# Editing a nanobody against an acyl-CoA thioesterase

The target was an acyl-CoA thioesterase from Actinomycetota: MVAPRDDGNTGGGGSPASIVVQRRIEWPDTDASGMYHNTAAFRFIEVAETALLDRLGFVHAIYGRHPRVHLEADFLRPLRFRDMVDIHLTVENVGRTSVTYAFEMRSENEVAVRGRAVAVLLSEAGGKPVPWPEEHRRRLLTAGPQRGERLAEA

Starting nanobody, numbered sequentially rather than by an antibody scheme: QVQLVESGGGSVQAGGSLRLSCAASGKTYFLSVMGWFRQAPGKEREGVAALDTYDGKTYYADSVKGRFTVSLDNAKNTVYLQMNSLKPEDTALYYCAAAILSLFDKLDAKYYNYWGQGTQVTVSA

Predicted starting complex, target first:
Amino acid sequence: MVAPRDDGNTGGGGSPASIVVQRRIEWPDTDASGMYHNTAAFRFIEVAETALLDRLGFVHAIYGRHPRVHLEADFLRPLRFRDMVDIHLTVENVGRTSVTYAFEMRSENEVAVRGRAVAVLLSEAGGKPVPWPEEHRRRLLTAGPQRGERLAEA
Amino acid sequence: QVQLVESGGGSVQAGGSLRLSCAASGKTYFLSVMGWFRQAPGKEREGVAALDTYDGKTYYADSVKGRFTVSLDNAKNTVYLQMNSLKPEDTALYYCAAAILSLFDKLDAKYYNYWGQGTQVTVSA
């Protein structure tokens, strides 16, 4: 695959890949108190990551081979049943075999959850870490903002 | 998507003032931080000033504190950089940028997702 020419008016190529994805807090996302269950953050981050990798064109090539090995999150504000959440995700760093995403989940333009997630590329499911193909590394570092996913407006 | 367009650059004598504008268009509701960066010939791009669009808090490089002011006009989706007491070392190509995250070093270019084309500021001795 040939890298796209970067002949924009910036001084060095594109910005890191990023995406904003909308979701609504539904019954399965809440705990017994009716509040956002902390572990639902893992699923929402996976939604955003998957959408990003799909826009970059290689989600299927690495399906089942890119486990999350680290997730950290600060829960800053409550989220409630039916709240609209924007999941803001950007590539922060790409290592030899890993990728680090920074994320914020926002409701009504307030950060409710923030953190980082690290995934590692494996040779196969359950296999050993392998280097990112140069093409995929380049897209993660330079593809810039991707078209997001939005819920229909009521 | 989002487009950022700078204006207001030009030439001015040392001690003078300029105001840069950056108009944001498109789906701008998710932009969390607006920032100004500059790059002088032969130097790396550096953060100058930034503004958190939610709480209005501002951030400045030490080299411009007290001289530059960043502000936002929500009605016009426009961020401004008021540059006072300009010095020849402020000569650079100035870029407007926007980020979708807010909890990062506001002057670190690597967290910015959208960039304008730049506007030239030249300060003569």

Every structure and every effect on binding described here was computed, not measured.

## 1. I100→V

The model said that I100→V greatly weakened the interface. In the nanobody's CDR3 loop, I100 had rested against the target's strand residues V20 and H88 and made a backbone hydrogen bond to H88. With valine, no reliable binding arrangement emerged. Valine is just one carbon smaller, which suggested that this spot depended on a close fit.

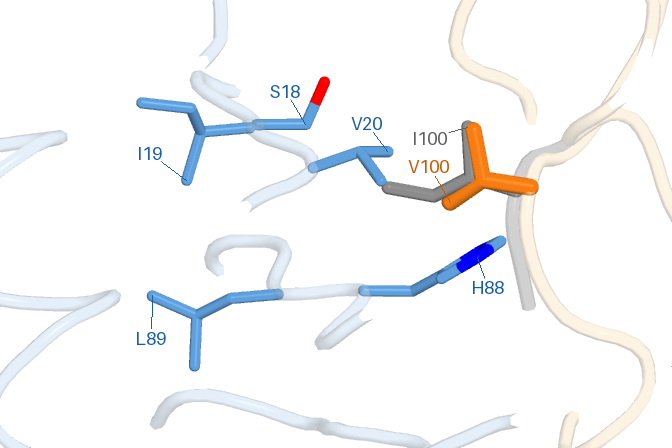
I100→V overlaid on the earlier pose near target V20 and H88, with the old side chain gray, the new one orange and target residues blue. Here and below, any dashes link polar atoms that lie close in one sampled model; the text counts only contacts that most of the models share.

## 2. N113→Q

Here N113→Q sharply lowered predicted binding. N113, in CDR3, had hydrogen-bonded to the target's S18 and T90, and through a backbone bond to S15. The candidate could not be placed with confidence. Glutamine carries the same amide one carbon farther out, perhaps too far for those partners.

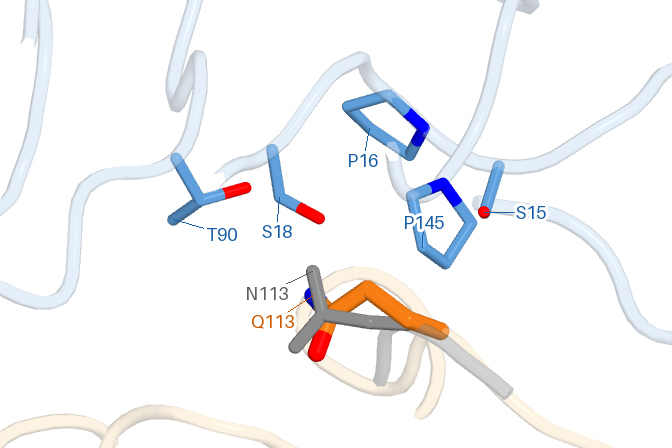
N113→Q with target S15, S18 and T90.

## 3. Y112→Q

The Y112→Q candidate, built from the working design, was predicted to be a far weaker binder. This CDR3 tyrosine had only grazed the target's S15 and P16, yet replacing it left no dependable pose. Such faint contacts did not explain the loss. The ring may instead have supported the loop's own shape.

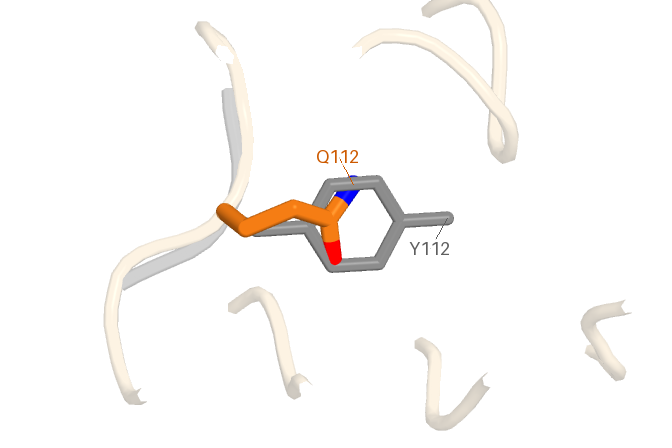
Y112→Q, with no target residue near enough to draw.

## 4. Y29→N

With Y29→N, the computed interface was better than that of the working design. In CDR1, Y29 had lain against the target's R150 and hydrogen-bonded to it. The smaller asparagine gave that up and merely brushed target N109, while the nanobody's L103 gained packing against target E104. The tyrosine's contacts were evidently dispensable, and losing them may have let CDR3 settle better. Y29→N was carried forward.

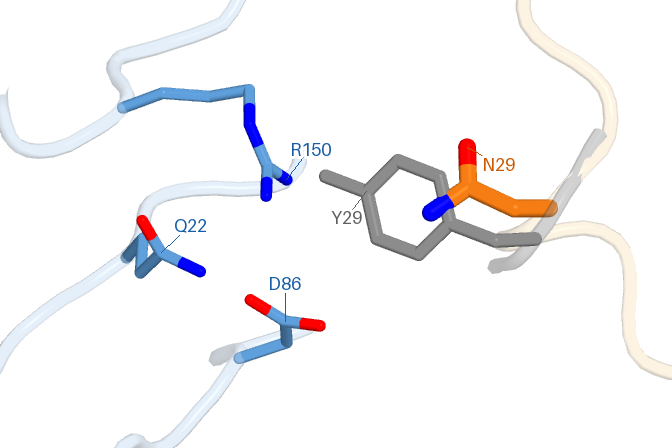
Y29→N with target Q22, D86 and R150.

## 5. S32→A + S102→Y + Y112→F

Once S32→A + S102→Y + Y112→F were made, the predicted interaction was severely undermined, and no convincing complex formed. S32 in CDR1 had hydrogen-bonded to the target's R106, and S102 in CDR3 to its E104 and R106. Alanine removed one hydroxyl, tyrosine put a bulky ring in place of a compact polar group, and phenylalanine took the hydroxyl off the peripheral Y112. Any of these could have been responsible.

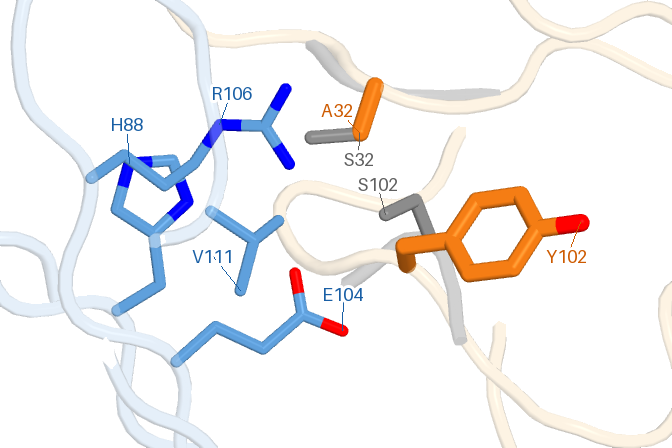
S102→Y and S32→A overlaid on the earlier pose near target E104 and R106.

## 6. I100→P

As for I100→P, the nanobody was expected to bind much worse, and its position on the target became uncertain. Proline has no backbone NH and restricts the chain's angles, which could have disturbed the backbone bond to target H88. Like valine, it also lacked isoleucine's reach for packing against target V20 and H88.

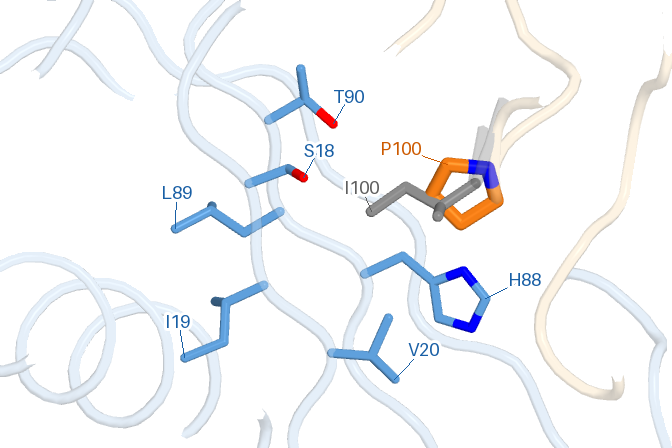
I100→P overlaid on the earlier pose near target V20, H88 and T90.

## 7. Y112→G

According to the model, Y112→G weakened the interface drastically, leaving no trustworthy pose. Glycine removed the side chain and added backbone flexibility. Since the tyrosine had hardly reached the target's S15 and P16, this result, like that of Y112→Q, pointed to a role in holding CDR3 in shape.

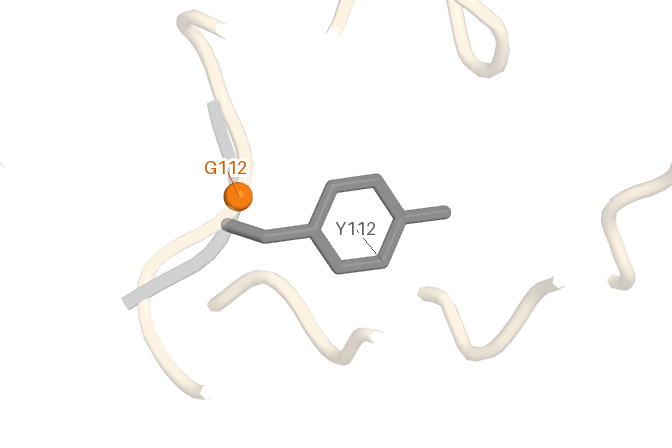
Y112→G, with no target residue within drawing range.

## 8. Y111→A

Here Y111→A cut predicted binding steeply. The CDR3 tyrosine had packed against the target's strand residue E92 and hydrogen-bonded to it. Alanine could supply neither a broad surface nor a polar group, and the model found no settled placement. This edit alone could not show whether the ring or the hydroxyl mattered more.

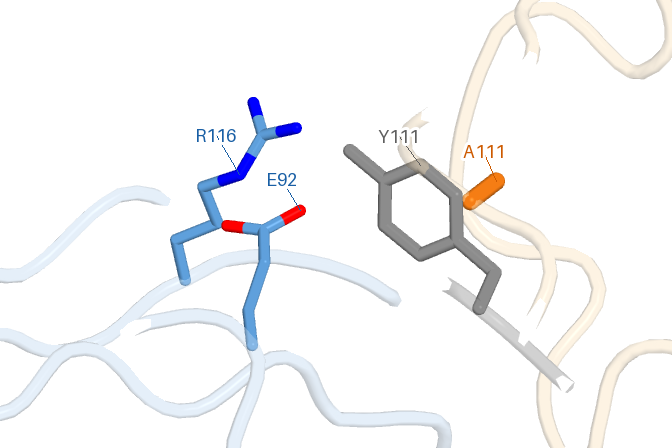
Y111→A with target E92 and R116.

## 9. F30→I

Made from the working design, the F30→I candidate was the stronger binder in the prediction. Both side chains at this CDR1 position packed against the target's V20, so the contacts offered no clear explanation. A compact, branched hydrocarbon may simply have fitted beside the valine better than a flat ring. F30→I joined Y29→N in the working design.

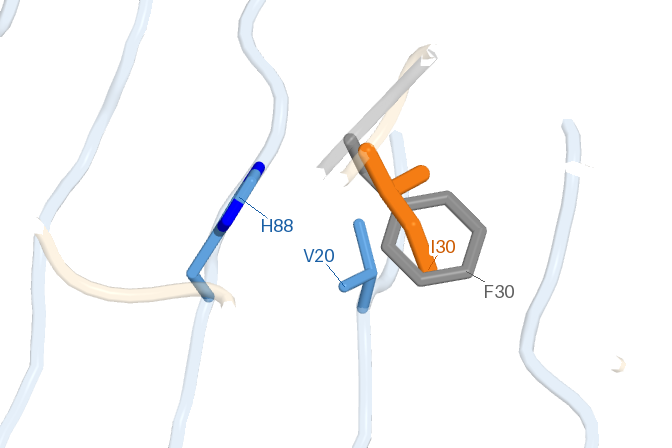
F30→I with target V20 and H88.

## 10. K27→D + Y54→H + Y111→W

For K27→D + Y54→H + Y111→W, the modelled interface improved on that of the working design. In CDR1, K27 had sat at the edge of the target's R150, a like charge, whereas aspartate formed a salt bridge with it. In CDR2, histidine preserved Y54's packing against target N109 and E110 and its hydrogen bond to E110.

In CDR3, tryptophan gave up Y111's hydrogen bonds to target E92 and R116, but still covered E92 and also reached target A102. Read alongside Y111→A, this suggested that a large ring mattered more than the hydroxyl. All three edits were kept, though none could be credited individually.

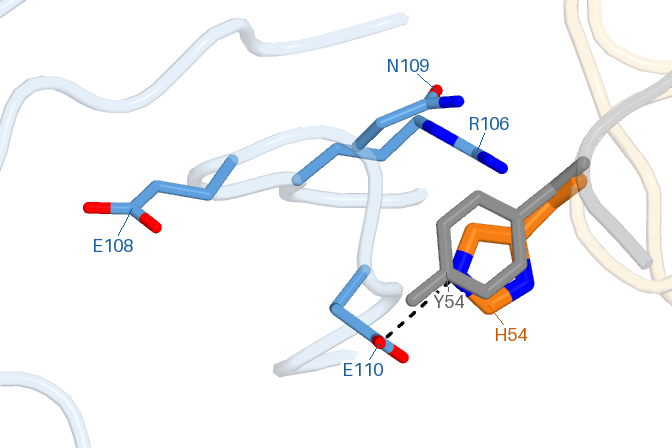
Y54→H with target R106, N109 and E110.

## 11. N113→Q

When N113→Q was made in the updated working design, the predicted interaction was undermined. This time a pose was available: glutamine lay against the target's P145 and made none of asparagine's hydrogen bonds to target S15, S18 and T90. The nanobody's I100 also lost contact with target V20. New packing by its L103 on target E104 and its W111 on target T90 did not compensate, supporting the idea that this polar site needed the shorter amide.

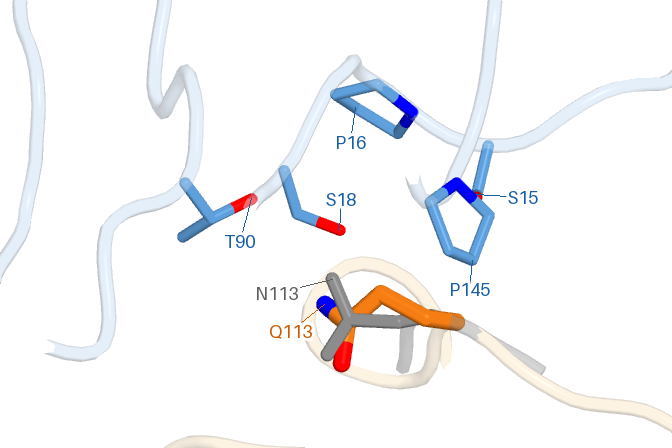
N113→Q with target S15, S18, T90 and P145.

## 12. L103→F

With L103→F, the nanobody ended up binding better in the model. This CDR3 leucine had packed against the target's R114 and made backbone hydrogen bonds to its E104 and R114. Phenylalanine kept the bond to E104 and spread over target L76, E104, V111 and R114. Its ring plausibly suited a patch formed by two hydrophobic residues and the carbon stems of two charged ones.

The pose shifted, costing the contacts of nanobody I100 with target V20 and nanobody W115 with target P4. L103→F was carried forward.

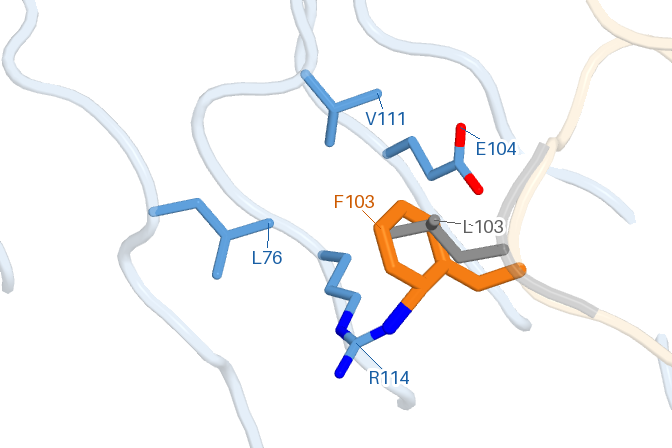
L103→F with target L76, E104, V111 and R114.

## 13. H54→D + F103→L + N113→Q

The model indicated that H54→D + F103→L + N113→Q weakened the interface greatly. Aspartate left histidine's partner, target E110, whose charge it shared, and formed a salt bridge with target R77. Leucine packed against target A102 and E104 but missed L76, V111 and R114. Glutamine again traded asparagine's hydrogen bonds for contact with target P145.

In the altered pose, the nanobody's S102 bonded to target R114 and its F104 met target T90 and E92, while its I100 and W111 lost packing on target H88 and A102, respectively. Both CDR3 changes went against earlier single-edit results, so the aspartate's share remained unknown.

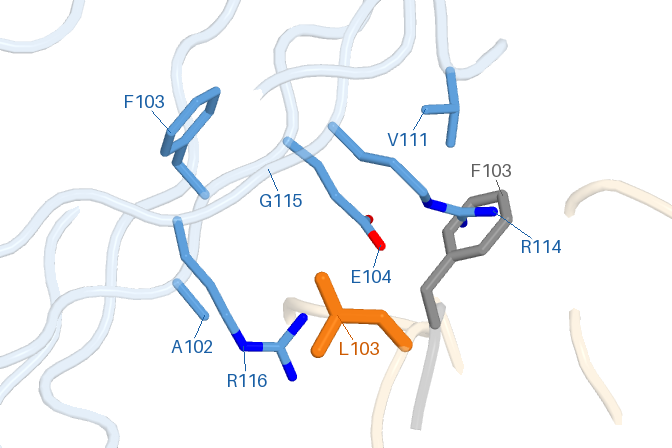
F103→L in the nanobody, with target A102, E104, V111 and R114.

## 14. I100→F + F103→W + Y112→L

Here I100→F + F103→W + Y112→L lowered predicted binding by a wide margin, and no credible pose remained. Larger rings replaced the isoleucine against target H88 and the phenylalanine on the target's L76, E104, V111 and R114, while position 112 lost its ring. Crowding or a distorted CDR3 was plausible, but the edits could not be separated.

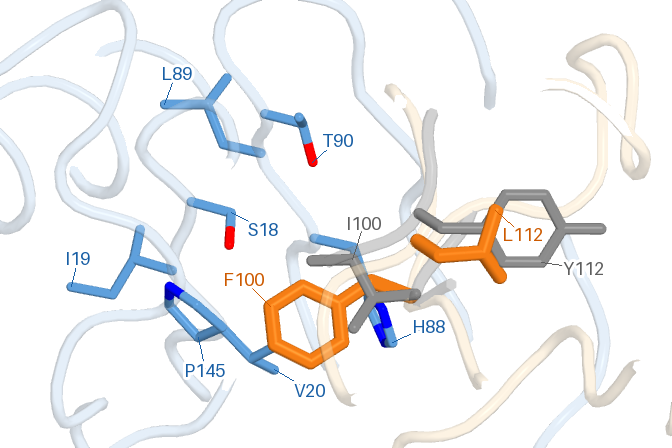
I100→F and Y112→L with target V20, H88, T90 and P145.

## 15. W111→V + Y112→L + Y114→W

The W111→V + Y112→L + Y114→W candidate was computed to be much weaker than the working design and could not be positioned reliably. Valine offered far less surface than W111 had laid over target E92 and A102. Leucine replaced the peripheral Y112, and tryptophan enlarged the ring that had rested on target P145. The loss agreed with earlier results at positions 111 and 112, leaving the effect of Y114→W unresolved.

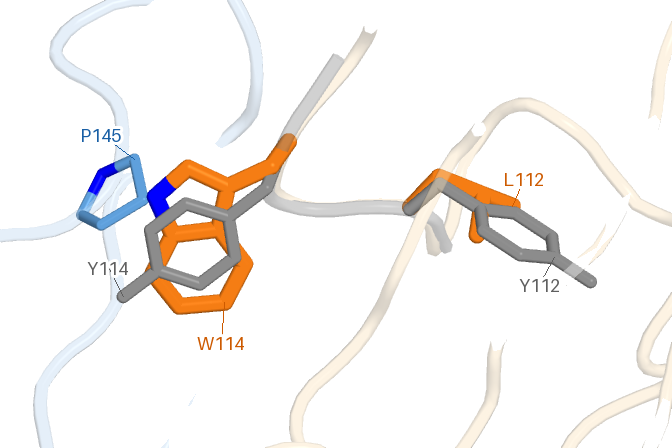
Y114→W and Y112→L with target P145.

## 16. I100→Q

The predicted interface for I100→Q was far worse than that of the working design. Glutamine kept the packing and backbone bond with target H88 and even touched target V20. However, the pose moved, and the nanobody's N113 lost its hydrogen bond to target T90. Together with valine and proline, this suggested that touching the same residues was not enough: isoleucine's particular shape and nonpolar surface seemed to position the loop.

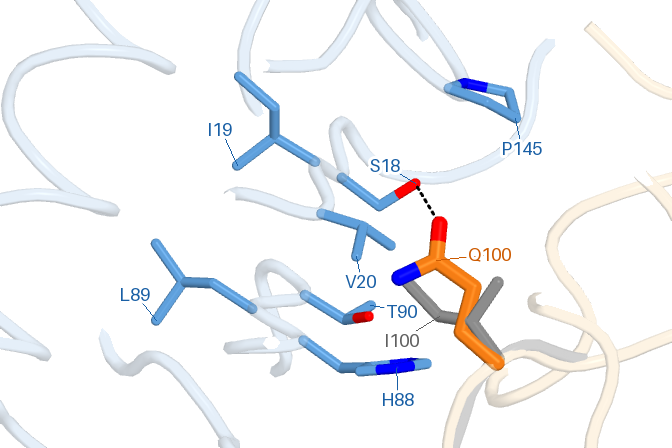
I100→Q with target V20, H88 and T90.

## What the predictions favored

The best design overall came from candidate 12 and carried K27→D + Y29→N + F30→I + Y54→H + L103→F + Y111→W. It had a confidently modelled interface and was predicted to bind far better than the starting nanobody.

Final sequence: QVQLVESGGGSVQAGGSLRLSCAASGDTNILSVMGWFRQAPGKEREGVAALDTHDGKTYYADSVKGRFTVSLDNAKNTVYLQMNSLKPEDTALYYCAAAILSFFDKLDAKWYNYWGQGTQVTVSA

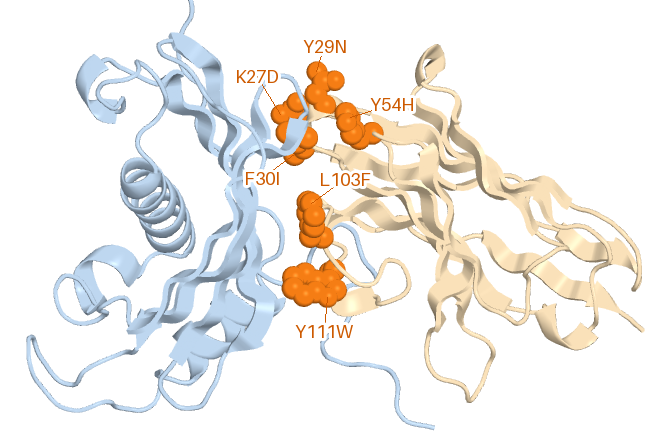
The final complex, with the target pale blue, the nanobody pale orange and the side chains that differ from the start as orange spheres.

The predictions favored a CDR3 held against the target's strands by backbone hydrogen bonds to H88 and E104. Along that loop, they preferred isoleucine at 100 against target H88, phenylalanine at 103 across target L76, E104, V111 and R114, and a large aromatic at 111 over target E92. The short amide of N113 suited target S18 and T90, and Y112 was best retained despite its minimal contact. The nanobody's L101 packed across target H88, T90 and A102 to E104, its S102 bonded to target E104, and its Y114 met target P145, though none of these three was tested alone.

Outside CDR3, the model favored asparagine at 29 and isoleucine at 30, the latter against target V20. The best design also had small S32 bonding to target R106 and H54 bonding to target E110. Aspartate at 27 was compatible with the nearby target R150, but their salt bridge was not among the final contacts.

The predictions argued against replacing I100 or Y112, shrinking position 111, or lengthening N113. New contacts, even a salt bridge, did not rescue candidates that lost the central hydrogen bonds of N113.